The surface this nanobody covered was mostly loop, with a little strand alongside, and it mixed aspartates with threonines, a leucine and a proline. It belonged to a Rieske domain-containing protein from Bradymonadales. All the structures and binding effects described here came from computational prediction, not laboratory tests.

The target sequence: MAGPVVDAVRFVDVAGVDEVVEGEGKIVFVGARRLALFRDGEDVHCIENRCPHAGGFLGLGRVEGCQVRCPRHDWAFDFTTGDCLSDPRYDVRRYPVRVEGGRVLVGVAE

The starting nanobody, numbered sequentially rather than by an antibody scheme: DVQLQESGGGLVQAGGSLRLSCAASGSLRSFLSTGWWRQAPGKEREFVARILRKGRTDLADSVKGRFTISIDSAENTLALQMNRLKPEDTAVYYCFARGDGRYWGQGTQVTVSS

Computed backbone of the complex, before any changes:
Amino acid sequence: MAGPVVDAVRFVDVAGVDEVVEGEGKIVFVGARRLALFRDGEDVHCIENRCPHAGGFLGLGRVEGCQVRCPRHDWAFDFTTGDCLSDPRYDVRRYPVRVEGGRVLVGVAE
Amino acid sequence: DVQLQESGGGLVQAGGSLRLSCAASGSLRSFLSTGWWRQAPGKEREFVARILRKGRTDLADSVKGRFTISIDSAENTLALQMNRLKPEDTAVYYCFARGDGRYWGQGTQVTVSS
Repeated sequence: MAGPVVDAVRFVDVAGVDEVVEGEGKIVFVGARRLALFRDGEDVHCIENRCPHAGGFLGLGRVEGCQVRCPRHDWAFDFTTGDCLSDPRYDVRRYPVRVEGGRVLVGVAE
Repeated sequence: DVQLQESGGGLVQAGGSLRLSCAASGSLRSFLSTGWWRQAPGKEREFVARILRKGRTDLADSVKGRFTISIDSAENTLALQMNRLKPEDTAVYYCFARGDGRYWGQGTQVTVSS
């Protein structure tokens, strides 16, 4: 029986591409999970919305270049790599992104 | 497994310069980012500089205008040029690379005397 080997990434439509504005984040949902979208030119990136330090919402953070600063304690995260520039133990997870037909699709594990 | 090895640390007078190098067992250009953190005695490790795969660089405010980061692709080495050194730059400097995980070198001591 070959049935249950399931490749684990499913892409979910979360926003229109024009809703993701350079210089600010956008909080979106995949099920109950909050994720944060950020624009870098023509690219769209997706990371965890919850800051791993104290739970601030990264999608509401201040954007400078490819970094976002968490609104709770101003910790800096690069949304293109997941790097935390404030403490290297607290990198954030990245999620795959596709842009198709003007829509942003985020890949999540099944 | 990625191995990173720093070199170029040492003792220098304030106002002087040093150039740190980091050799890697894998291609440095294949990482999402590479760079340097430092740790002074009794302090937490702090960010110094990084270079992203696409070539953009970020430097900590405390070193902007004095430090420059670069990759020599032919030698596969990451470099940190440190100019106008101050005693507060004294620390162990660690090379890092970010791929599917974060990898660290063993560190090299930089001591800046007044």

At the outset, the binder's Arg50, Arg98 and Arg102 faced the target's Asp78, Asp83 and Asp91, and its Lys54 paired with Asp43. Framework residues Trp37, Phe47 and Trp104 covered the target's Leu85 to Pro88 stretch. Each mutant was built on the best design so far, called the parent.

The first mutant was L32V/R50Q/D58S. The binder's Leu32, in CDR1, rested on Thr81. In CDR2, Arg50 formed salt bridges with Asp78 and Asp83 and lay against Leu85, while Asp58 grazed Gln67. The substitutions severely compromised predicted affinity. No reliable bound structure emerged. Losing a positive charge beside the aspartates may have contributed, but the three changes could not be separated.

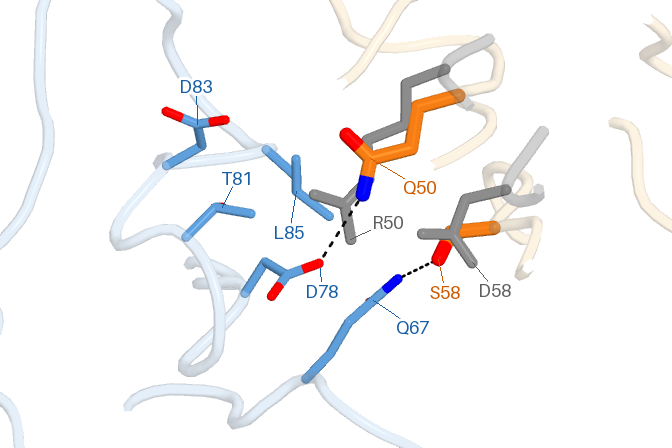
R50Q and D58S near the target's Gln67, Asp78 and Asp83, with old side chains in gray, new ones in orange and target residues in blue. Dashes in these pictures mark polar contacts in a single prediction; a bond that most other predictions lack is treated as absent in the text.

D58E/R98Y lengthened the acid near Gln67 and replaced the CDR3 arginine that paired with Asp83 and Asp91 and hydrogen-bonded to the Thr81 backbone. The predicted call was sharply reduced binding. The mutant could not be placed with confidence, plausibly because tyrosine has no positive charge to offer the aspartates.

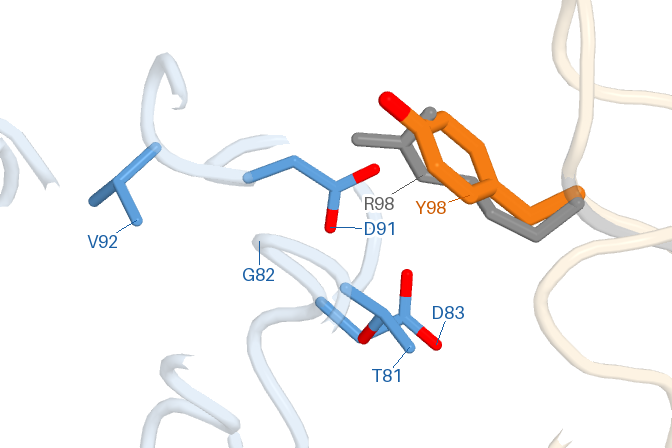
R98Y laid onto the parent's pose, with the target's Thr81, Asp83 and Asp91.

R50N/G101P removed the arginine bridging Asp78 and Asp83 and changed a CDR3 glycine that had no regular contact. Versus the parent, it was predicted to bind better, and both substitutions were kept. Asn50 only brushed Asp83 and Leu85, while the binder's Leu52 now settled against Thr81. The salt bridges from position 50 were evidently dispensable here. Proline made no steady contact but may have helped by stiffening CDR3.

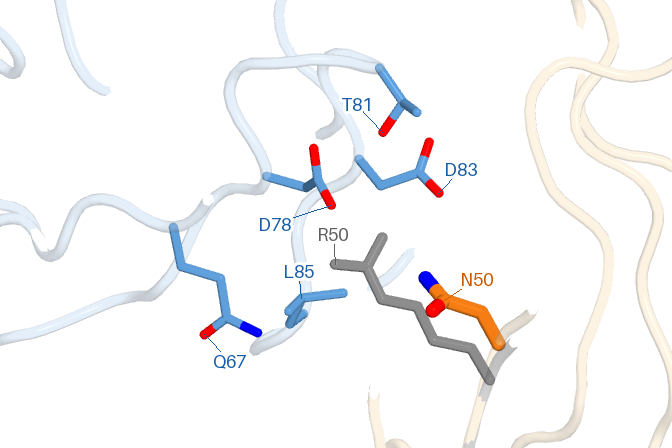
R50N beside the target's Asp78, Asp83 and Leu85.

L32A/L52D altered two binder leucines that lay against Thr81, with Leu32 now also reaching Arg94. The variant's predicted affinity decreased steeply, and it had no dependable pose. Shrinking one leucine and charging the other probably stripped nonpolar cover from Thr81.

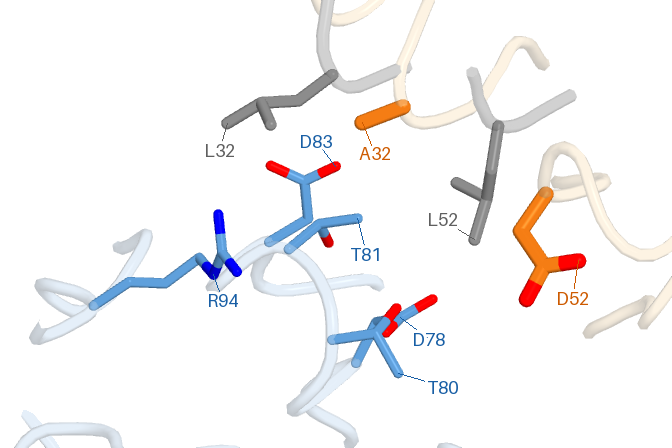
L32A and L52D around the target's Thr81, Asp83 and Arg94.

R29F/T34V/R98K changed two CDR1 residues without steady contacts, along with the arginine holding Thr81, Asp83 and Asp91. When these were introduced into the parent, modelled binding was greatly weakened. No convincing complex formed. Lysine preserves the charge, so the cause could have been its different shape or a disturbance of CDR1.

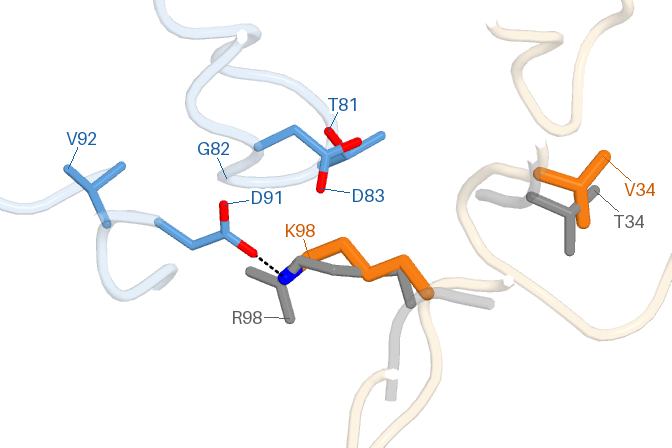
R98K and T34V, with the target's Thr81, Asp83 and Asp91.

S33D/R98K/G99L paired that same lysine substitution with changes to Ser33, which hydrogen-bonded to Asp83, and Gly99, which had no lasting contact. It outperformed the parent in the prediction, and all three were carried forward. Lys98 kept the salt bridges and the backbone hydrogen bond, so lysine alone was unlikely to explain the previous loss. Asp33 leaned on Thr81 as Leu32 let go, despite lying near the like-charged Asp83. Leu99 made no steady contact, but the neighboring binder residue Asp100 gained a salt bridge to Arg94. A subtly reshaped CDR3 may have supplied the benefit.

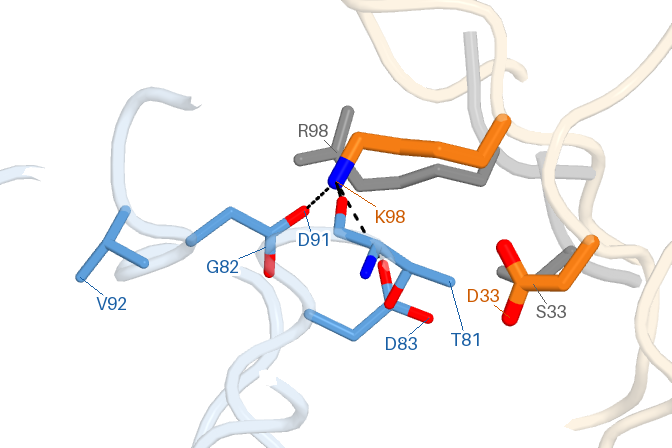
R98K and S33D facing the target's Thr81, Asp83 and Asp91.

In T57I/D58N/L99R, only the binder's Asp58 had a notable neighbor on the target, the like-charged Asp78. The substitutions compromised predicted affinity. Asn58 hydrogen-bonded to Gln67 and the binder's Arg56 gained a salt bridge to Asp40, while Ile57 and Arg99 found no steady partner. These apparently favorable contacts did not explain the decline.

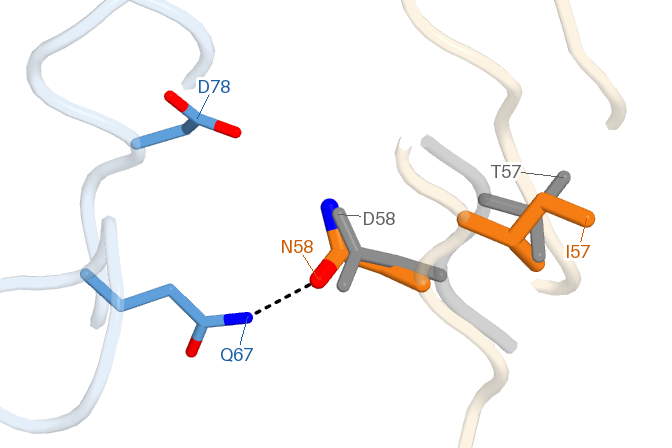
D58N and T57I near the target's Gln67 and Asp78.

R56Y/K98N/R102H replaced three basic binder residues. Arg56 paired with Asp78, hydrogen-bonded to Thr80 and touched Cys66. Lys98 and Arg102 both engaged Asp83 and Asp91, with Arg102 also resting on Pro88. The prediction called for much weaker binding and gave no trustworthy pose. Histidine is mostly neutral at physiological pH, so the mutant probably lost too much positive charge for this acidic surface.

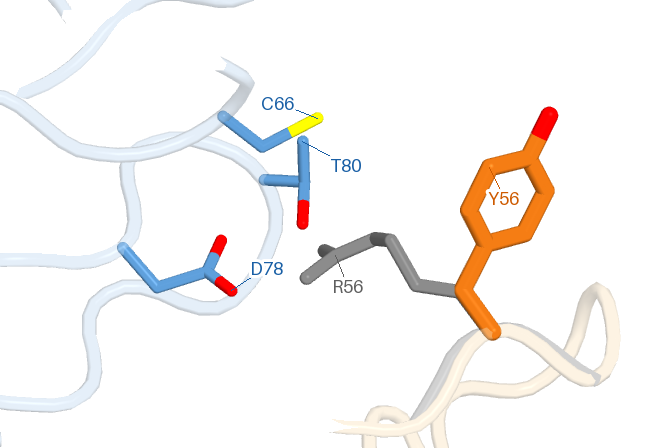
R56Y laid onto the parent's pose, with the target's Cys66, Asp78 and Thr80.

D33E/L52N/R102H changed two residues lying on Thr81, plus the arginine spanning Asp83, Pro88 and Asp91. Compared with the parent, it was expected to bind far worse. Its position on the target was uncertain, and either the lost charge or poorer packing around Thr81 could have been responsible.

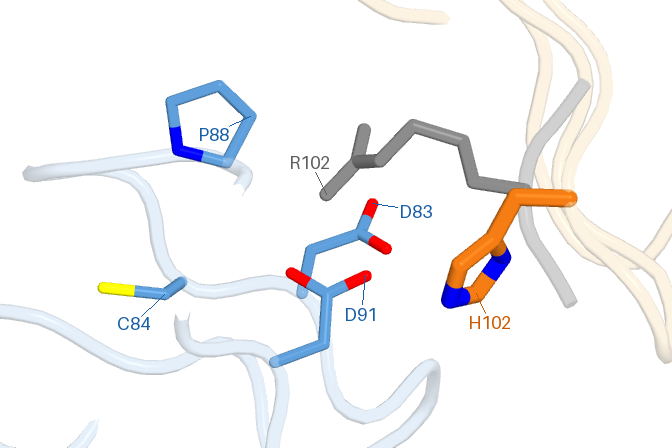
R102H laid onto the parent's pose, with the target's Asp83, Pro88 and Asp91.

F96H/D100E involved two CDR3 residues: Phe96 skimmed Asp83, and Asp100 paired with Arg94. The variant's computed affinity fell substantially. Yet His96 still skimmed Asp83 and Glu100 still paired with Arg94, so the contacts left the drop unexplained.

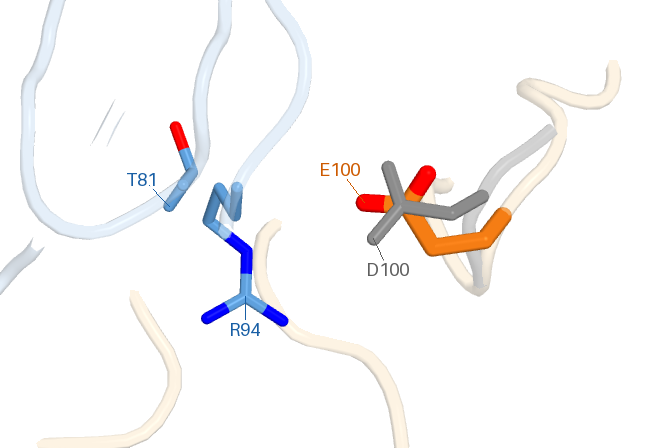
D100E beside the target's Thr81 and Arg94.

R56S/F96L shortened the arginine that reached Cys66, Asp78 and Thr80, and again replaced the phenylalanine near Asp83. Introducing the pair greatly weakened predicted binding, leaving no reliable complex. Serine could hardly reproduce the arginine's reach or charge. Both mutants lacking Phe96 had also fared badly, so that ring may have supported the nanobody's own structure.

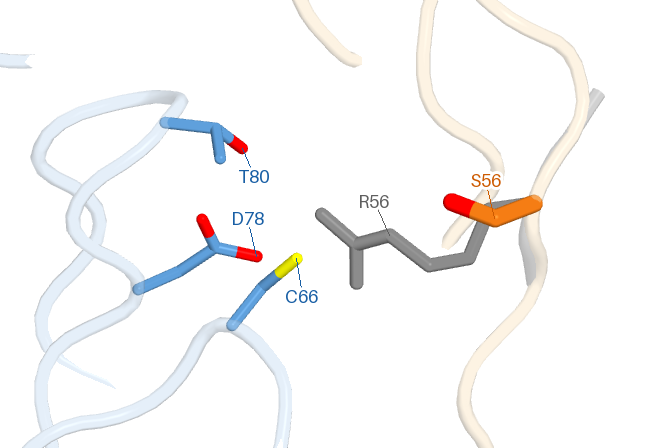
R56S laid onto the parent's pose, with the target's Cys66, Asp78 and Thr80.

D33N/K98T neutralized both the binder's acid near Asp83 and its lysine bridging Asp83 and Asp91. It underperformed the parent by a wide predicted margin and had no well-defined pose. Any relief from repulsion at position 33 was probably outweighed by the short, uncharged threonine at 98.

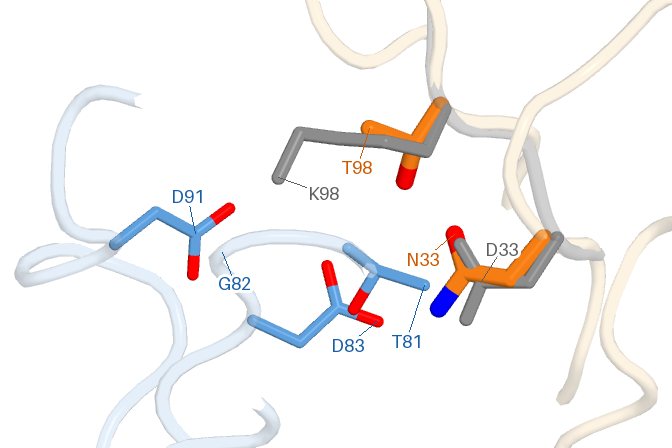
K98T and D33N laid onto the parent's pose, with the target's Thr81, Asp83 and Asp91.

L52T/K54Q/R102K changed a leucine on Thr81, a lysine now only just reaching Asp43, and the arginine at Asp83, Pro88 and Asp91. The substitutions heavily compromised modelled affinity. The nanobody shifted, Thr52 and Gln54 had no stable contacts, and Lys102 retained only the Asp91 salt bridge. Arginine's broad guanidinium group may have been better at spanning several partners, although the other changes could also have moved the binder.

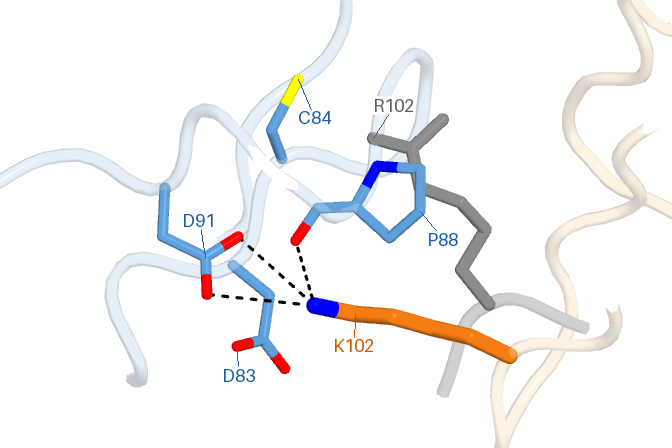
R102K with the parent laid onto the new pose, near the target's Asp83, Pro88 and Asp91.

L52Q/D100I replaced the leucine against Thr81 and the aspartate paired with Arg94. The predicted call was a large reduction in binding. No credible pose was found, perhaps because a nonpolar contact became polar just as a salt bridge lost its acid.

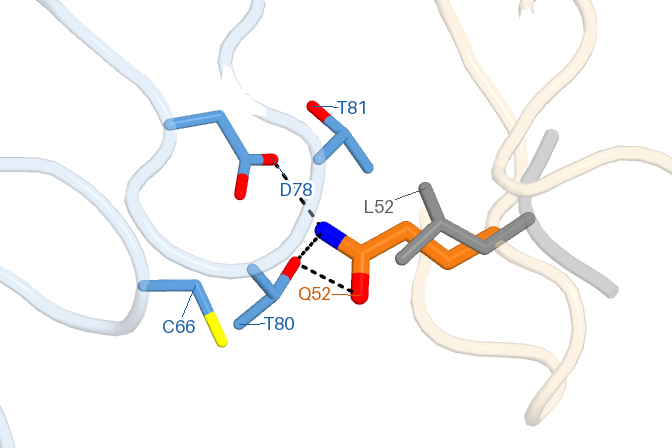
L52Q near the target's Asp78, Thr80 and Thr81.

S30D/N50R/T57I altered two residues without steady contacts and restored arginine in place of the asparagine brushing Asp83. Against the parent, it was predicted to bind better, and it became the new parent. Arg50 recovered its salt bridges to Asp78 and Asp83 and its packing on Leu85. The binder's Leu32 returned to Thr81 as Leu52 withdrew, and Arg56 lost its hydrogen bond to Thr80. Asp30 and Ile57 had no regular partners. Arginine was the most visible explanation, suggesting that the earlier R50N gain may have owed more to the accompanying proline, though neither was tested alone.

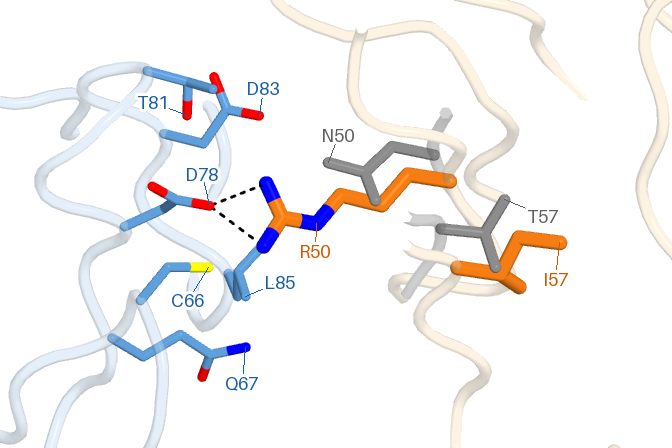
N50R and T57I, with the target's Asp78, Asp83 and Leu85.

D33Q/K98I revisited the aspartate lying on Thr81 and the lysine holding the Thr81 backbone, Asp83 and Asp91. The variant's predicted affinity decreased drastically, with no secure placement on the target. Isoleucine's side chain can form neither salt bridges nor hydrogen bonds, and the result matched those of the other mutants uncharged at 98.

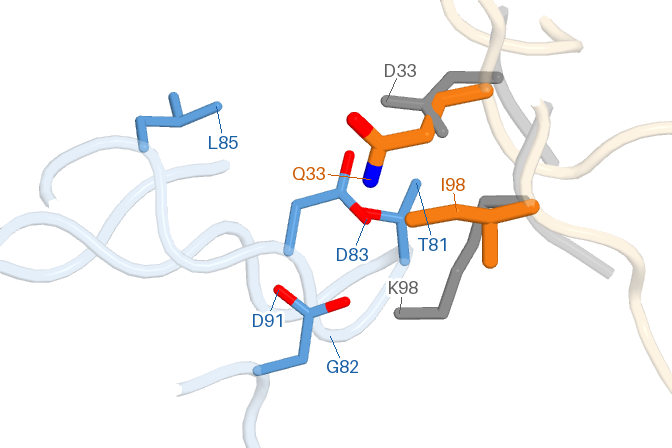
K98I and D33Q laid onto the parent's pose, with the target's Thr81, Asp83 and Asp91.

L32V/D33S/D58K changed Leu32, which lay on Thr81 and Arg94, its neighbor Asp33 on Thr81, and Asp58 at the fringe of Gln67. With these in the parent, computed binding was greatly weakened. Val32 kept its contacts, Ser33 only grazed Thr81 and Asp83, and Lys58 hydrogen-bonded to Gln67. The binder's Arg102 pressed onto Asp83, but Arg50 lost its packing on Asp78 and Leu85 and its Asp83 salt bridge. The new lysine may have displaced Arg50, a cost that the hydrogen bond did not appear to repay.

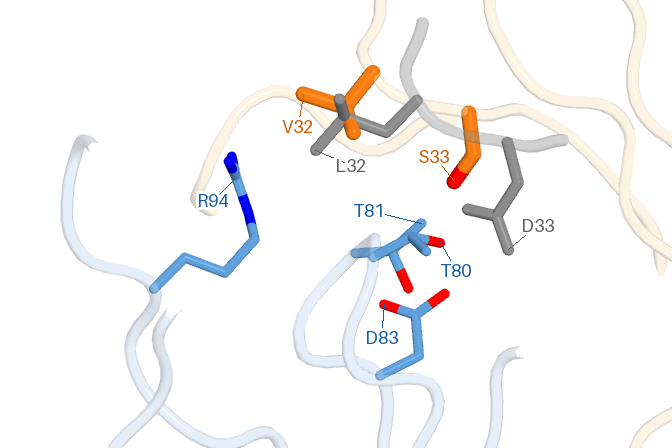
L32V and D33S beside the target's Thr81, Asp83 and Arg94.

The best design was therefore the one produced by S30D/N50R/T57I, which differed from the start by S30D/S33D/T57I/R98K/G99L/G101P. It was predicted to bind far better than the starting nanobody, although its modelled interface was only moderately confident.

Its sequence: DVQLQESGGGLVQAGGSLRLSCAASGSLRDFLDTGWWRQAPGKEREFVARILRKGRIDLADSVKGRFTISIDSAENTLALQMNRLKPEDTAVYYCFAKLDPRYWGQGTQVTVSS

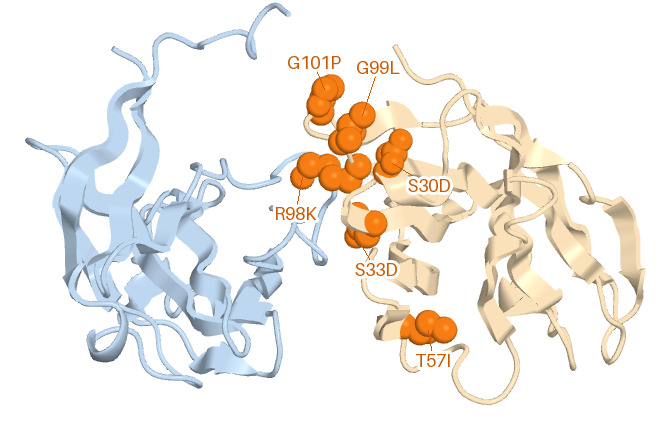
The final complex, with the target in pale blue, the binder in pale orange and side chains differing from the start as orange spheres.

Overall, the predictions favored a binder that met the target's Asp83 and Asp91 with long, positive side chains: lysine or arginine at 98, and arginine at 102. Arg50 suited Asp78 and Asp83 in the final design, though an earlier parent managed with asparagine, and Asp100 complemented the target's Arg94. Thr81 was covered by the binder's Leu32 or Leu52, helped by Asp33 despite the nearby like charge. Trp37, Phe47 and Trp104 covered Leu85 to Pro88 but were never varied.

The predictions disfavored uncharged residues at 98, polar ones at 52, and replacement of Arg56, Phe96 or Arg102. Gaining a peripheral hydrogen bond to Gln67 was not enough to improve a design. Because every mutant combined substitutions, these preferences remained inferences from recurring patterns.